The target was a Nocardia protein with a chagasin domain, of the proteinase inhibitor I42 family; the sequence used may represent just one domain. Its binding site consisted mostly of loops, with a few strand residues alongside.

Target sequence: MTGVLAAAAGCAATADPAPVSPELGTEFTLAPGETVRLDGDRLVVSFGDVPADSRCPAGADCVWEGDATVVTEVTAGGQRSRSELHTNSRFATGVTVGGYRIDLVSLRPSPPADGAVPAGDYRADLLVTRA

Starting minibinder, 75 residues: GKILYRVKIEREDDLSMSEYINVKMIMRKGKRETVRKAEISKKEFKFMANFLLEEGRLESEESVKELKKILKELQ

The target's loop residues from P51 to D67 offered exposed backbone, acidic side chains and the hydrophobic pair V63 and W64, while E84, H86, R90 and F91 extended the surface. All structures and binding outcomes described here were computed, and none was measured experimentally. Each design added one substitution to the reference, meaning the best design up to that point.

## Design 1: E44W

E44, on the binder's second helix, hydrogen-bonded to target S54 and W64 and lay against W64, D67 and F91. The E44W variant was predicted to bind far worse than the starting design. It could not be placed on the target with confidence, but a bulky indole presumably could not replace the carboxylate's hydrogen bonds.

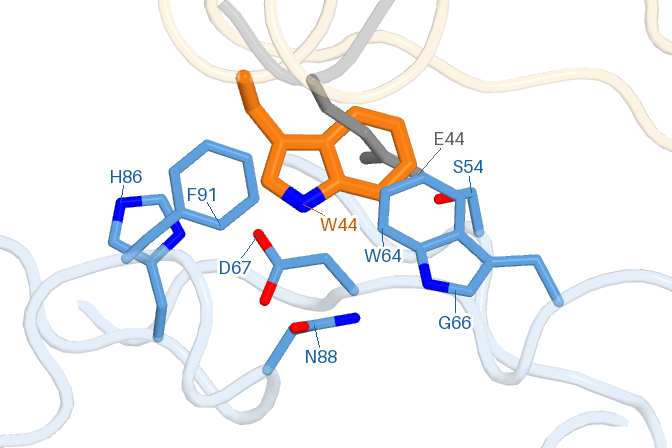
E44W near target S54, W64, D67 and F91, with the old side chain in gray, the new one in orange and target residues in blue. Dashes in these pictures mark polar contacts in a single prediction; only those that persist from model to model count as bonds in the text.

## Design 2: R57Y

R57, in a binder loop, rested against target V63. With R57Y, the modelled complex seemed more tightly bound, and this became the reference. Tyrosine also packed against V63, and its ring probably suited that hydrophobic neighbor better than a flexible, charged chain. The gain came despite binder R36 losing its hydrogen bond to the target S54 backbone.

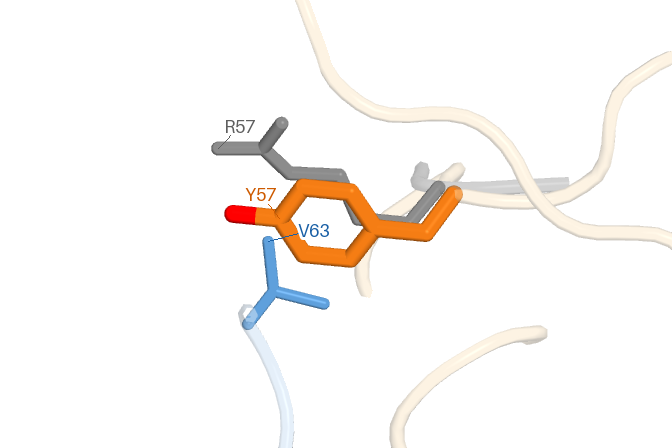
R57Y beside target V63.

## Design 3: F47K

F47, on the binder's second helix, lay against target W64 and F91. The complex bearing F47K was predicted to be far looser than the reference. No reliable binding geometry emerged, though the cost of burying a charge at this aromatic patch would be a reasonable explanation.

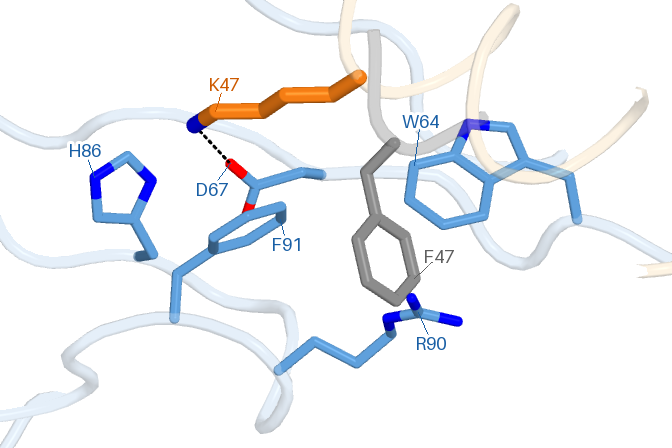
F47K with target W64, R90 and F91.

## Design 4: F47A

F47A cut the same side chain, which faced target W64 and F91, down to a methyl group. Predicted affinity improved, and the substitution was kept. Alanine still touched both aromatics, and binder Y5 gained a hydrogen bond to the target W64 backbone, although binder Y20 lost its packing against target P51 and A52. A small nonpolar residue may have let the surfaces settle closer together.

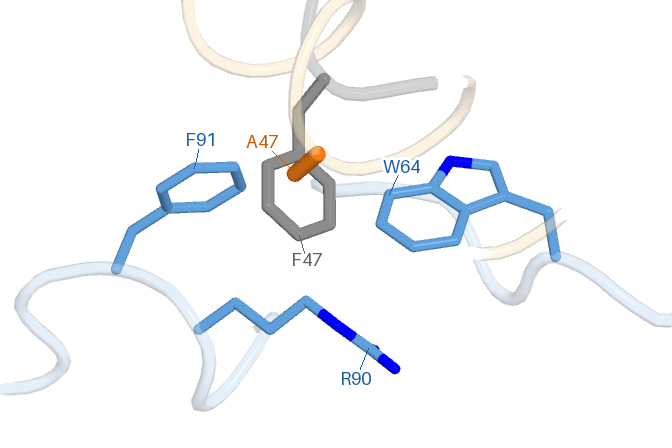
F47A facing target W64, R90 and F91.

## Design 5: R36N

R36, on the binder's third strand, hydrogen-bonded to the backbone of target R55 and leaned on P57. The R36N variant was predicted to bind better and became the reference. Asparagine kept the P57 contact and bonded to the S54 backbone instead, while binder M27 and A38 gained packing against target C62 and S54, respectively. The shorter polar side chain probably let the strand sit more snugly along the loop.

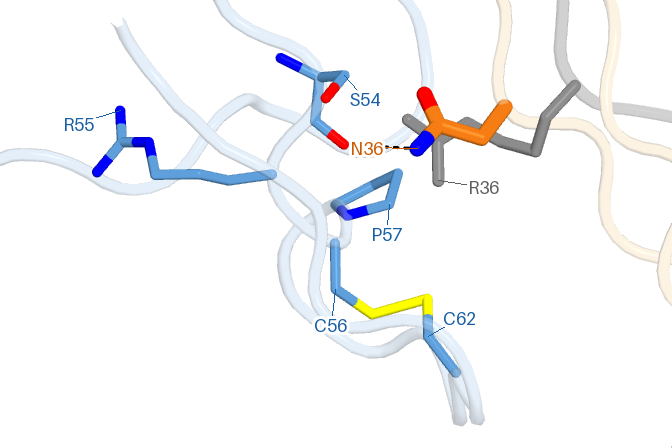
R36N among target S54, R55, P57 and C62.

## Design 6: A38V

A38, further along that binder strand, sat against target S54. With A38V, the modelled complex seemed more loosely bound. Valine still touched S54, but binder N36 lost its hydrogen bond to that residue's backbone, suggesting that the branched side chain wedged the strand away.

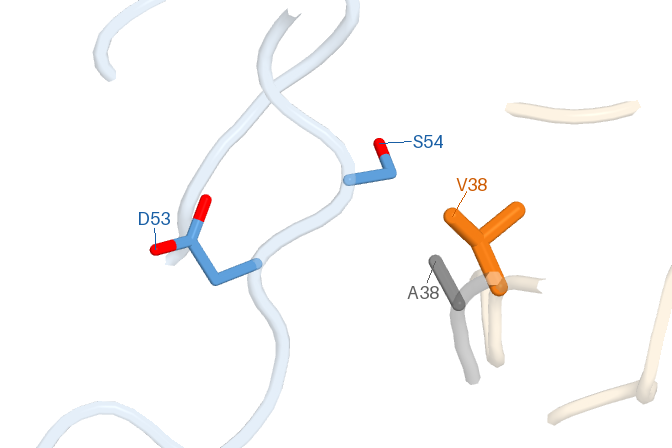
A38V next to target D53 and S54.

## Design 7: Y5F

Y5, on the binder's first strand, packed against target V63 and hydrogen-bonded to the backbone of V63 and W64. The complex bearing Y5F was expected to be far looser than the reference. The ring still met V63, but the hydrogen bonds went with the hydroxyl. Binder I3 and K29 also lost target D61, and binder M27 lost target C62. A new bond from binder K43 to target H86 did not compensate. The hydroxyl appeared to anchor this whole edge of the interface.

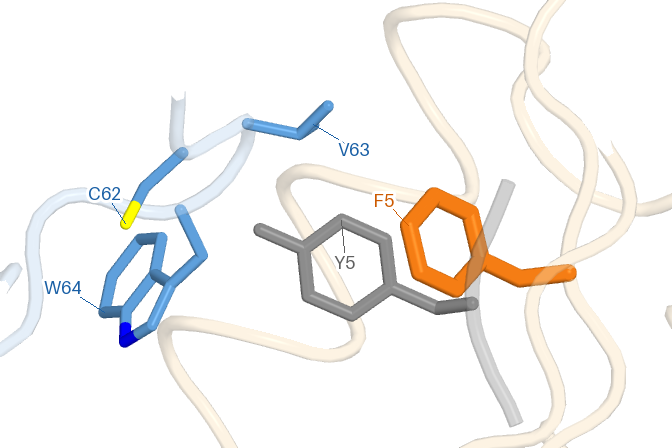
Y5F with target C62, V63 and W64.

## Design 8: Y5I

Y5I put a branched aliphatic residue in place of the tyrosine that bonded to the target V63 and W64 backbone. Predicted affinity was compromised. Isoleucine retained only the V63 packing, and binder I3, M27 and N36 lost their respective interactions with target D61, C62 and S54. The missing hydroxyl was again the likely cause, although the contacts did not clearly explain why isoleucine cost less than phenylalanine.

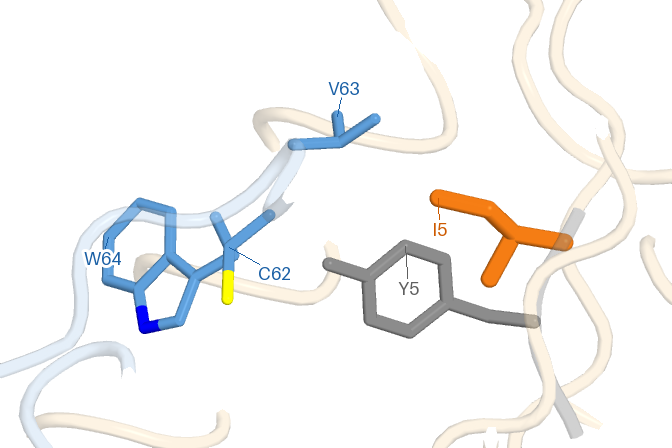
Y5I beside target C62, V63 and W64.

## Design 9: E39R

E39, on the binder's third strand, only grazed target A52 and D53. The E39R variant was predicted to bind better and was carried forward. Arginine hydrogen-bonded to the target P51 backbone, and its own main chain paired with that of D53. Binder Y20 and I40 gained packing against target P51 and S54, respectively, and binder K43 bonded to target H86. Replacing an acid near D53 with a long hydrogen-bond donor probably helped the strand close against the loop.

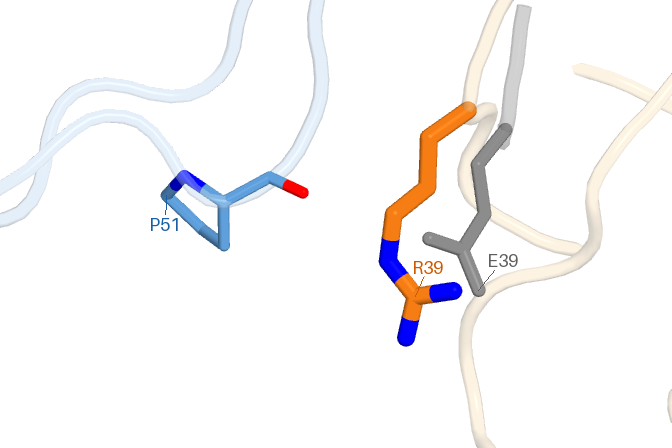
E39R near target P51.

## Design 10: Y5I with R39 present

Y5I was now made in the reference carrying R39, where Y5 still held the backbone of target V63 and W64. The modelled complex seemed more loosely bound. Isoleucine touched V63, and the same interactions of binder I3, M27 and N36 disappeared. The added contacts along the third strand apparently could not stand in for the tyrosine.

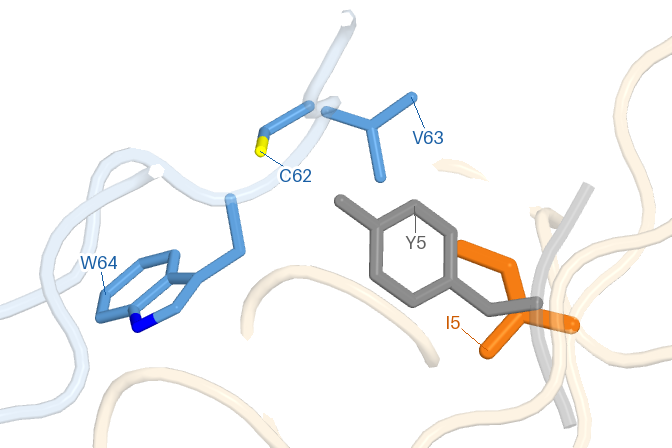
Y5I shown with target C62, V63 and W64.

## Design 11: E44H

In this reference, binder E44 hydrogen-bonded to target S54, W64 and the D67 backbone, and packed among W64, G66, D67 and F91, close to the negative charge of D67. The complex bearing E44H was predicted to be far looser. Histidine bonded to D67 and touched H86 and F91, but gave up S54 and W64. Hydrogen bonds from binder Y5, N36 and K43 to target W64, S54 and H86 were also lost. The glutamate's network seemed to be worth much more than any relief of charge repulsion.

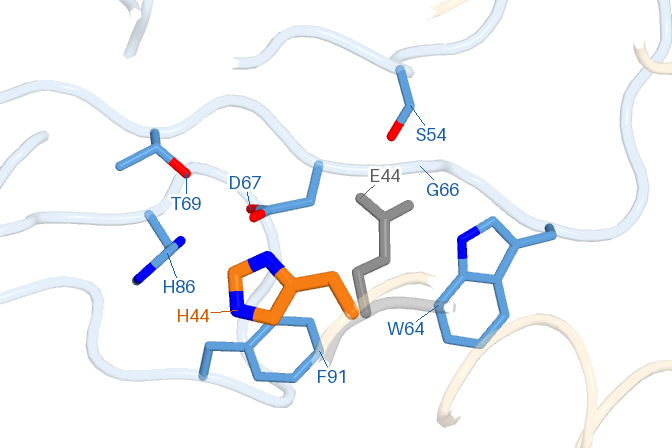
E44H among target S54, W64, D67, H86 and F91.

## Design 12: K29R

K29, on the binder's second strand, formed a salt bridge with target D61. Predicted affinity for K29R was essentially unaltered, so lysine stayed. Arginine made the same bridge, suggesting that either positive group could serve.

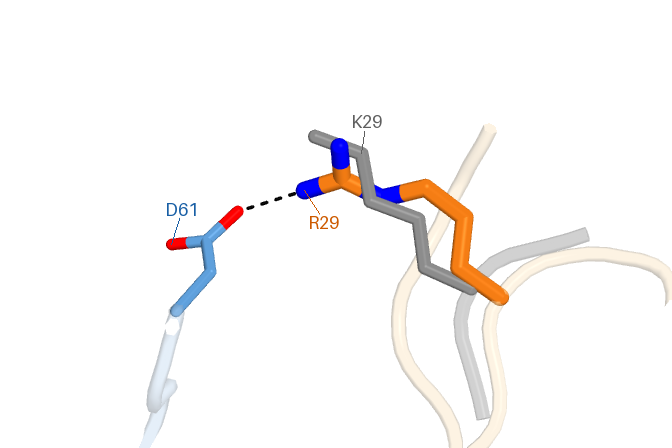
K29R opposite target D61.

## Design 13: E19R

E19, in a binder loop, sat near the like charge of target E84. The E19R variant was predicted to bind about as well as the reference and was not kept. Arginine formed a salt bridge with E84 but also approached target R82, so the new attraction may have been offset by a new repulsion.

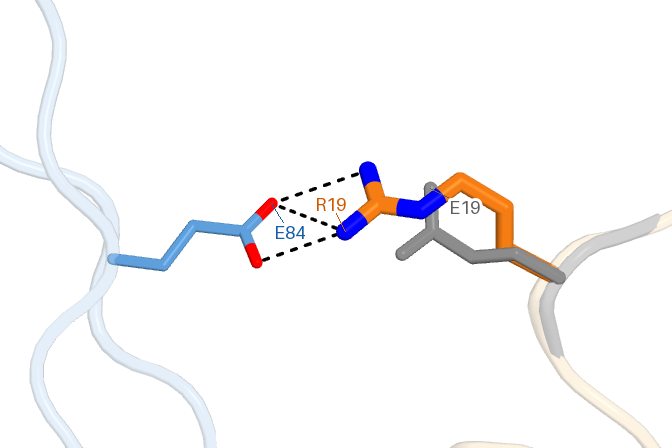
E19R near target E84.

## Design 14: F51W

F51, on the binder's second helix, covered target V63 and W64. With F51W, the modelled complex seemed about as tightly bound, and phenylalanine was retained. Tryptophan contacted the same residues, while binder R39 lost its bond to the target P51 backbone. There appeared to be room for the larger ring, but little for it to gain.

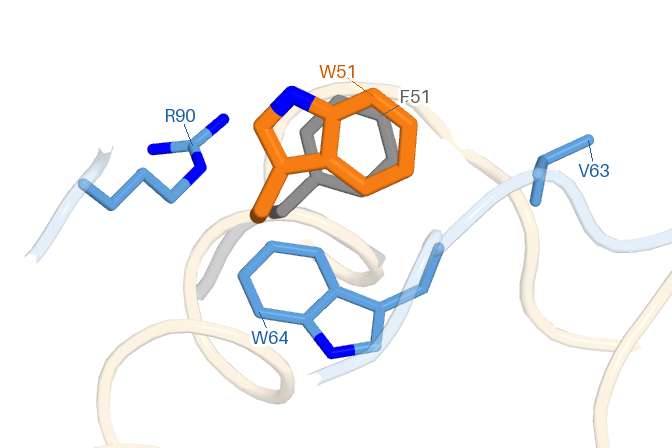
F51W with target V63, W64 and R90.

## Design 15: A38V with R39 present

A38V was repeated with arginine as its neighbor, again replacing the alanine that lay against target S54. The complex was expected to be looser than the reference. Valine kept that contact, but binder N36 again lost its bond to S54; binder Y5 also lost its bond to target W64, and binder M27 its packing against target C62. This supported the idea of a tight fit with little room beyond a methyl group.

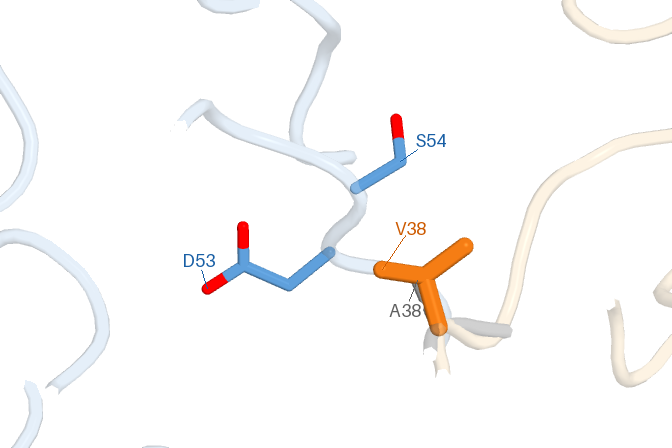
A38V alongside target D53 and S54.

## Design 16: E44W with N36, R39, A47 and Y57 present

E44W was made in the current reference, removing the glutamate that bonded to target S54, W64 and D67. Predicted affinity was severely compromised. Tryptophan packed against W64, G66, D67 and F91 but made none of those hydrogen bonds, and binder Y5, N36 and K43 lost the same bonds as with histidine. Binder V35 and K37 picked up contacts with target D114, hinting at a shifted binder. Packing alone seemed insufficient at this position.

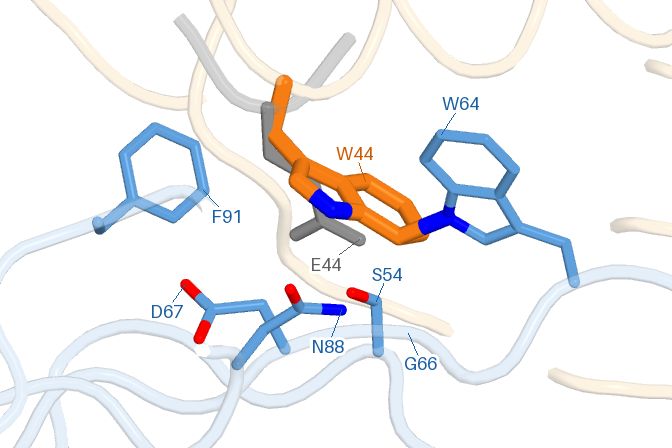
E44W among target S54, W64, G66, D67 and F91.

## Design 17: E19W

E19W replaced the binder's loop glutamate near target E84 with a neutral aromatic residue. The variant was predicted to bind worse. Tryptophan found no stable partner on the target, although binder K43 gained packing against target H86. An exposed hydrophobic ring may have been unfavorable, but the contacts did not account for the loss.

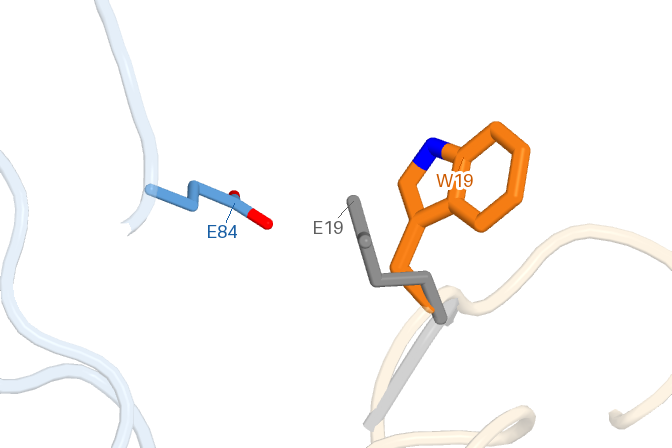
E19W shown with target E84.

## Design 18: E19K

E19K reversed the charge of the same binder glutamate next to target E84. The modelled complex seemed about as tightly bound as the reference, which stayed unchanged. Like arginine, lysine bridged to E84 while coming close to target R82. This mixed-charge surface probably offered no net advantage to either sign.

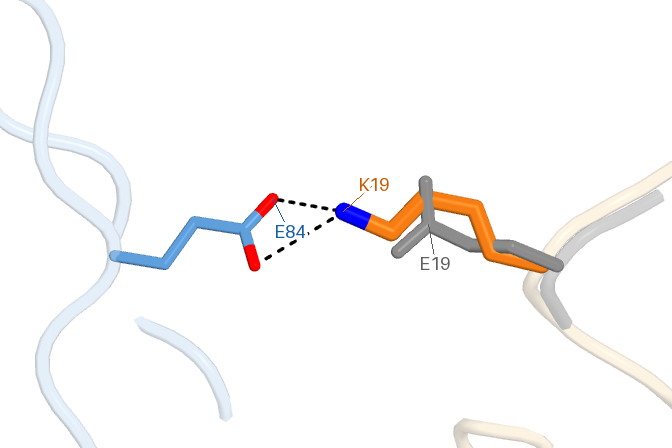
E19K beside target E84.

## The best design and what the target favored

The best design carried R36N/E39R/F47A/R57Y and was predicted to bind far better than the starting one.

Final sequence: GKILYRVKIEREDDLSMSEYINVKMIMRKGKRETVNKARISKKEFKAMANFLLEEGYLESEESVKELKKILKELQ

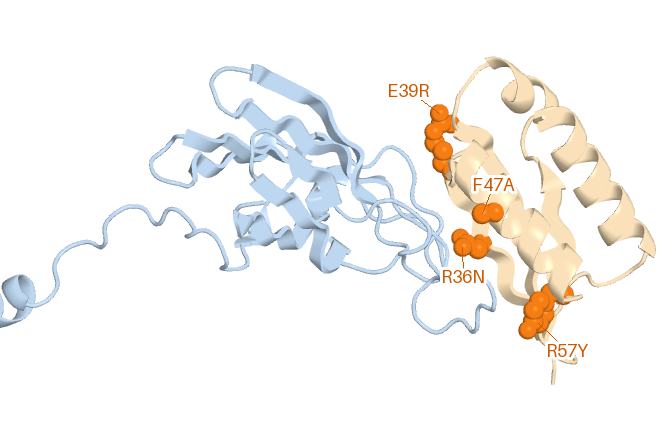
The whole final complex, with the target in pale blue, the binder in pale orange and the side chains of R36N/E39R/F47A/R57Y as orange spheres.

Above all, the predictions favored well-placed hydrogen bonds to the target's loops. Binder position 44 called for glutamate, reaching target S54, W64 and the D67 backbone, and position 5 for tyrosine, reaching the V63 and W64 backbone. Along the binder's third strand, the preferred combination was a short polar N36, a small A38 and a long donor in R39, fitted against target P51 to P57.

Around these anchors, the predictions favored aromatic residues at binder positions 51 and 57 over target V63, and a small nonpolar residue at 47 against target W64 and F91. Either lysine or arginine at binder 29 served target D61, and reversing the charge at binder 19 brought no benefit. In the binder, they argued against a lysine charge at 47, branching at 38, tryptophan at 19, and any trade of the hydrogen bonds at 5 or 44 for packing alone.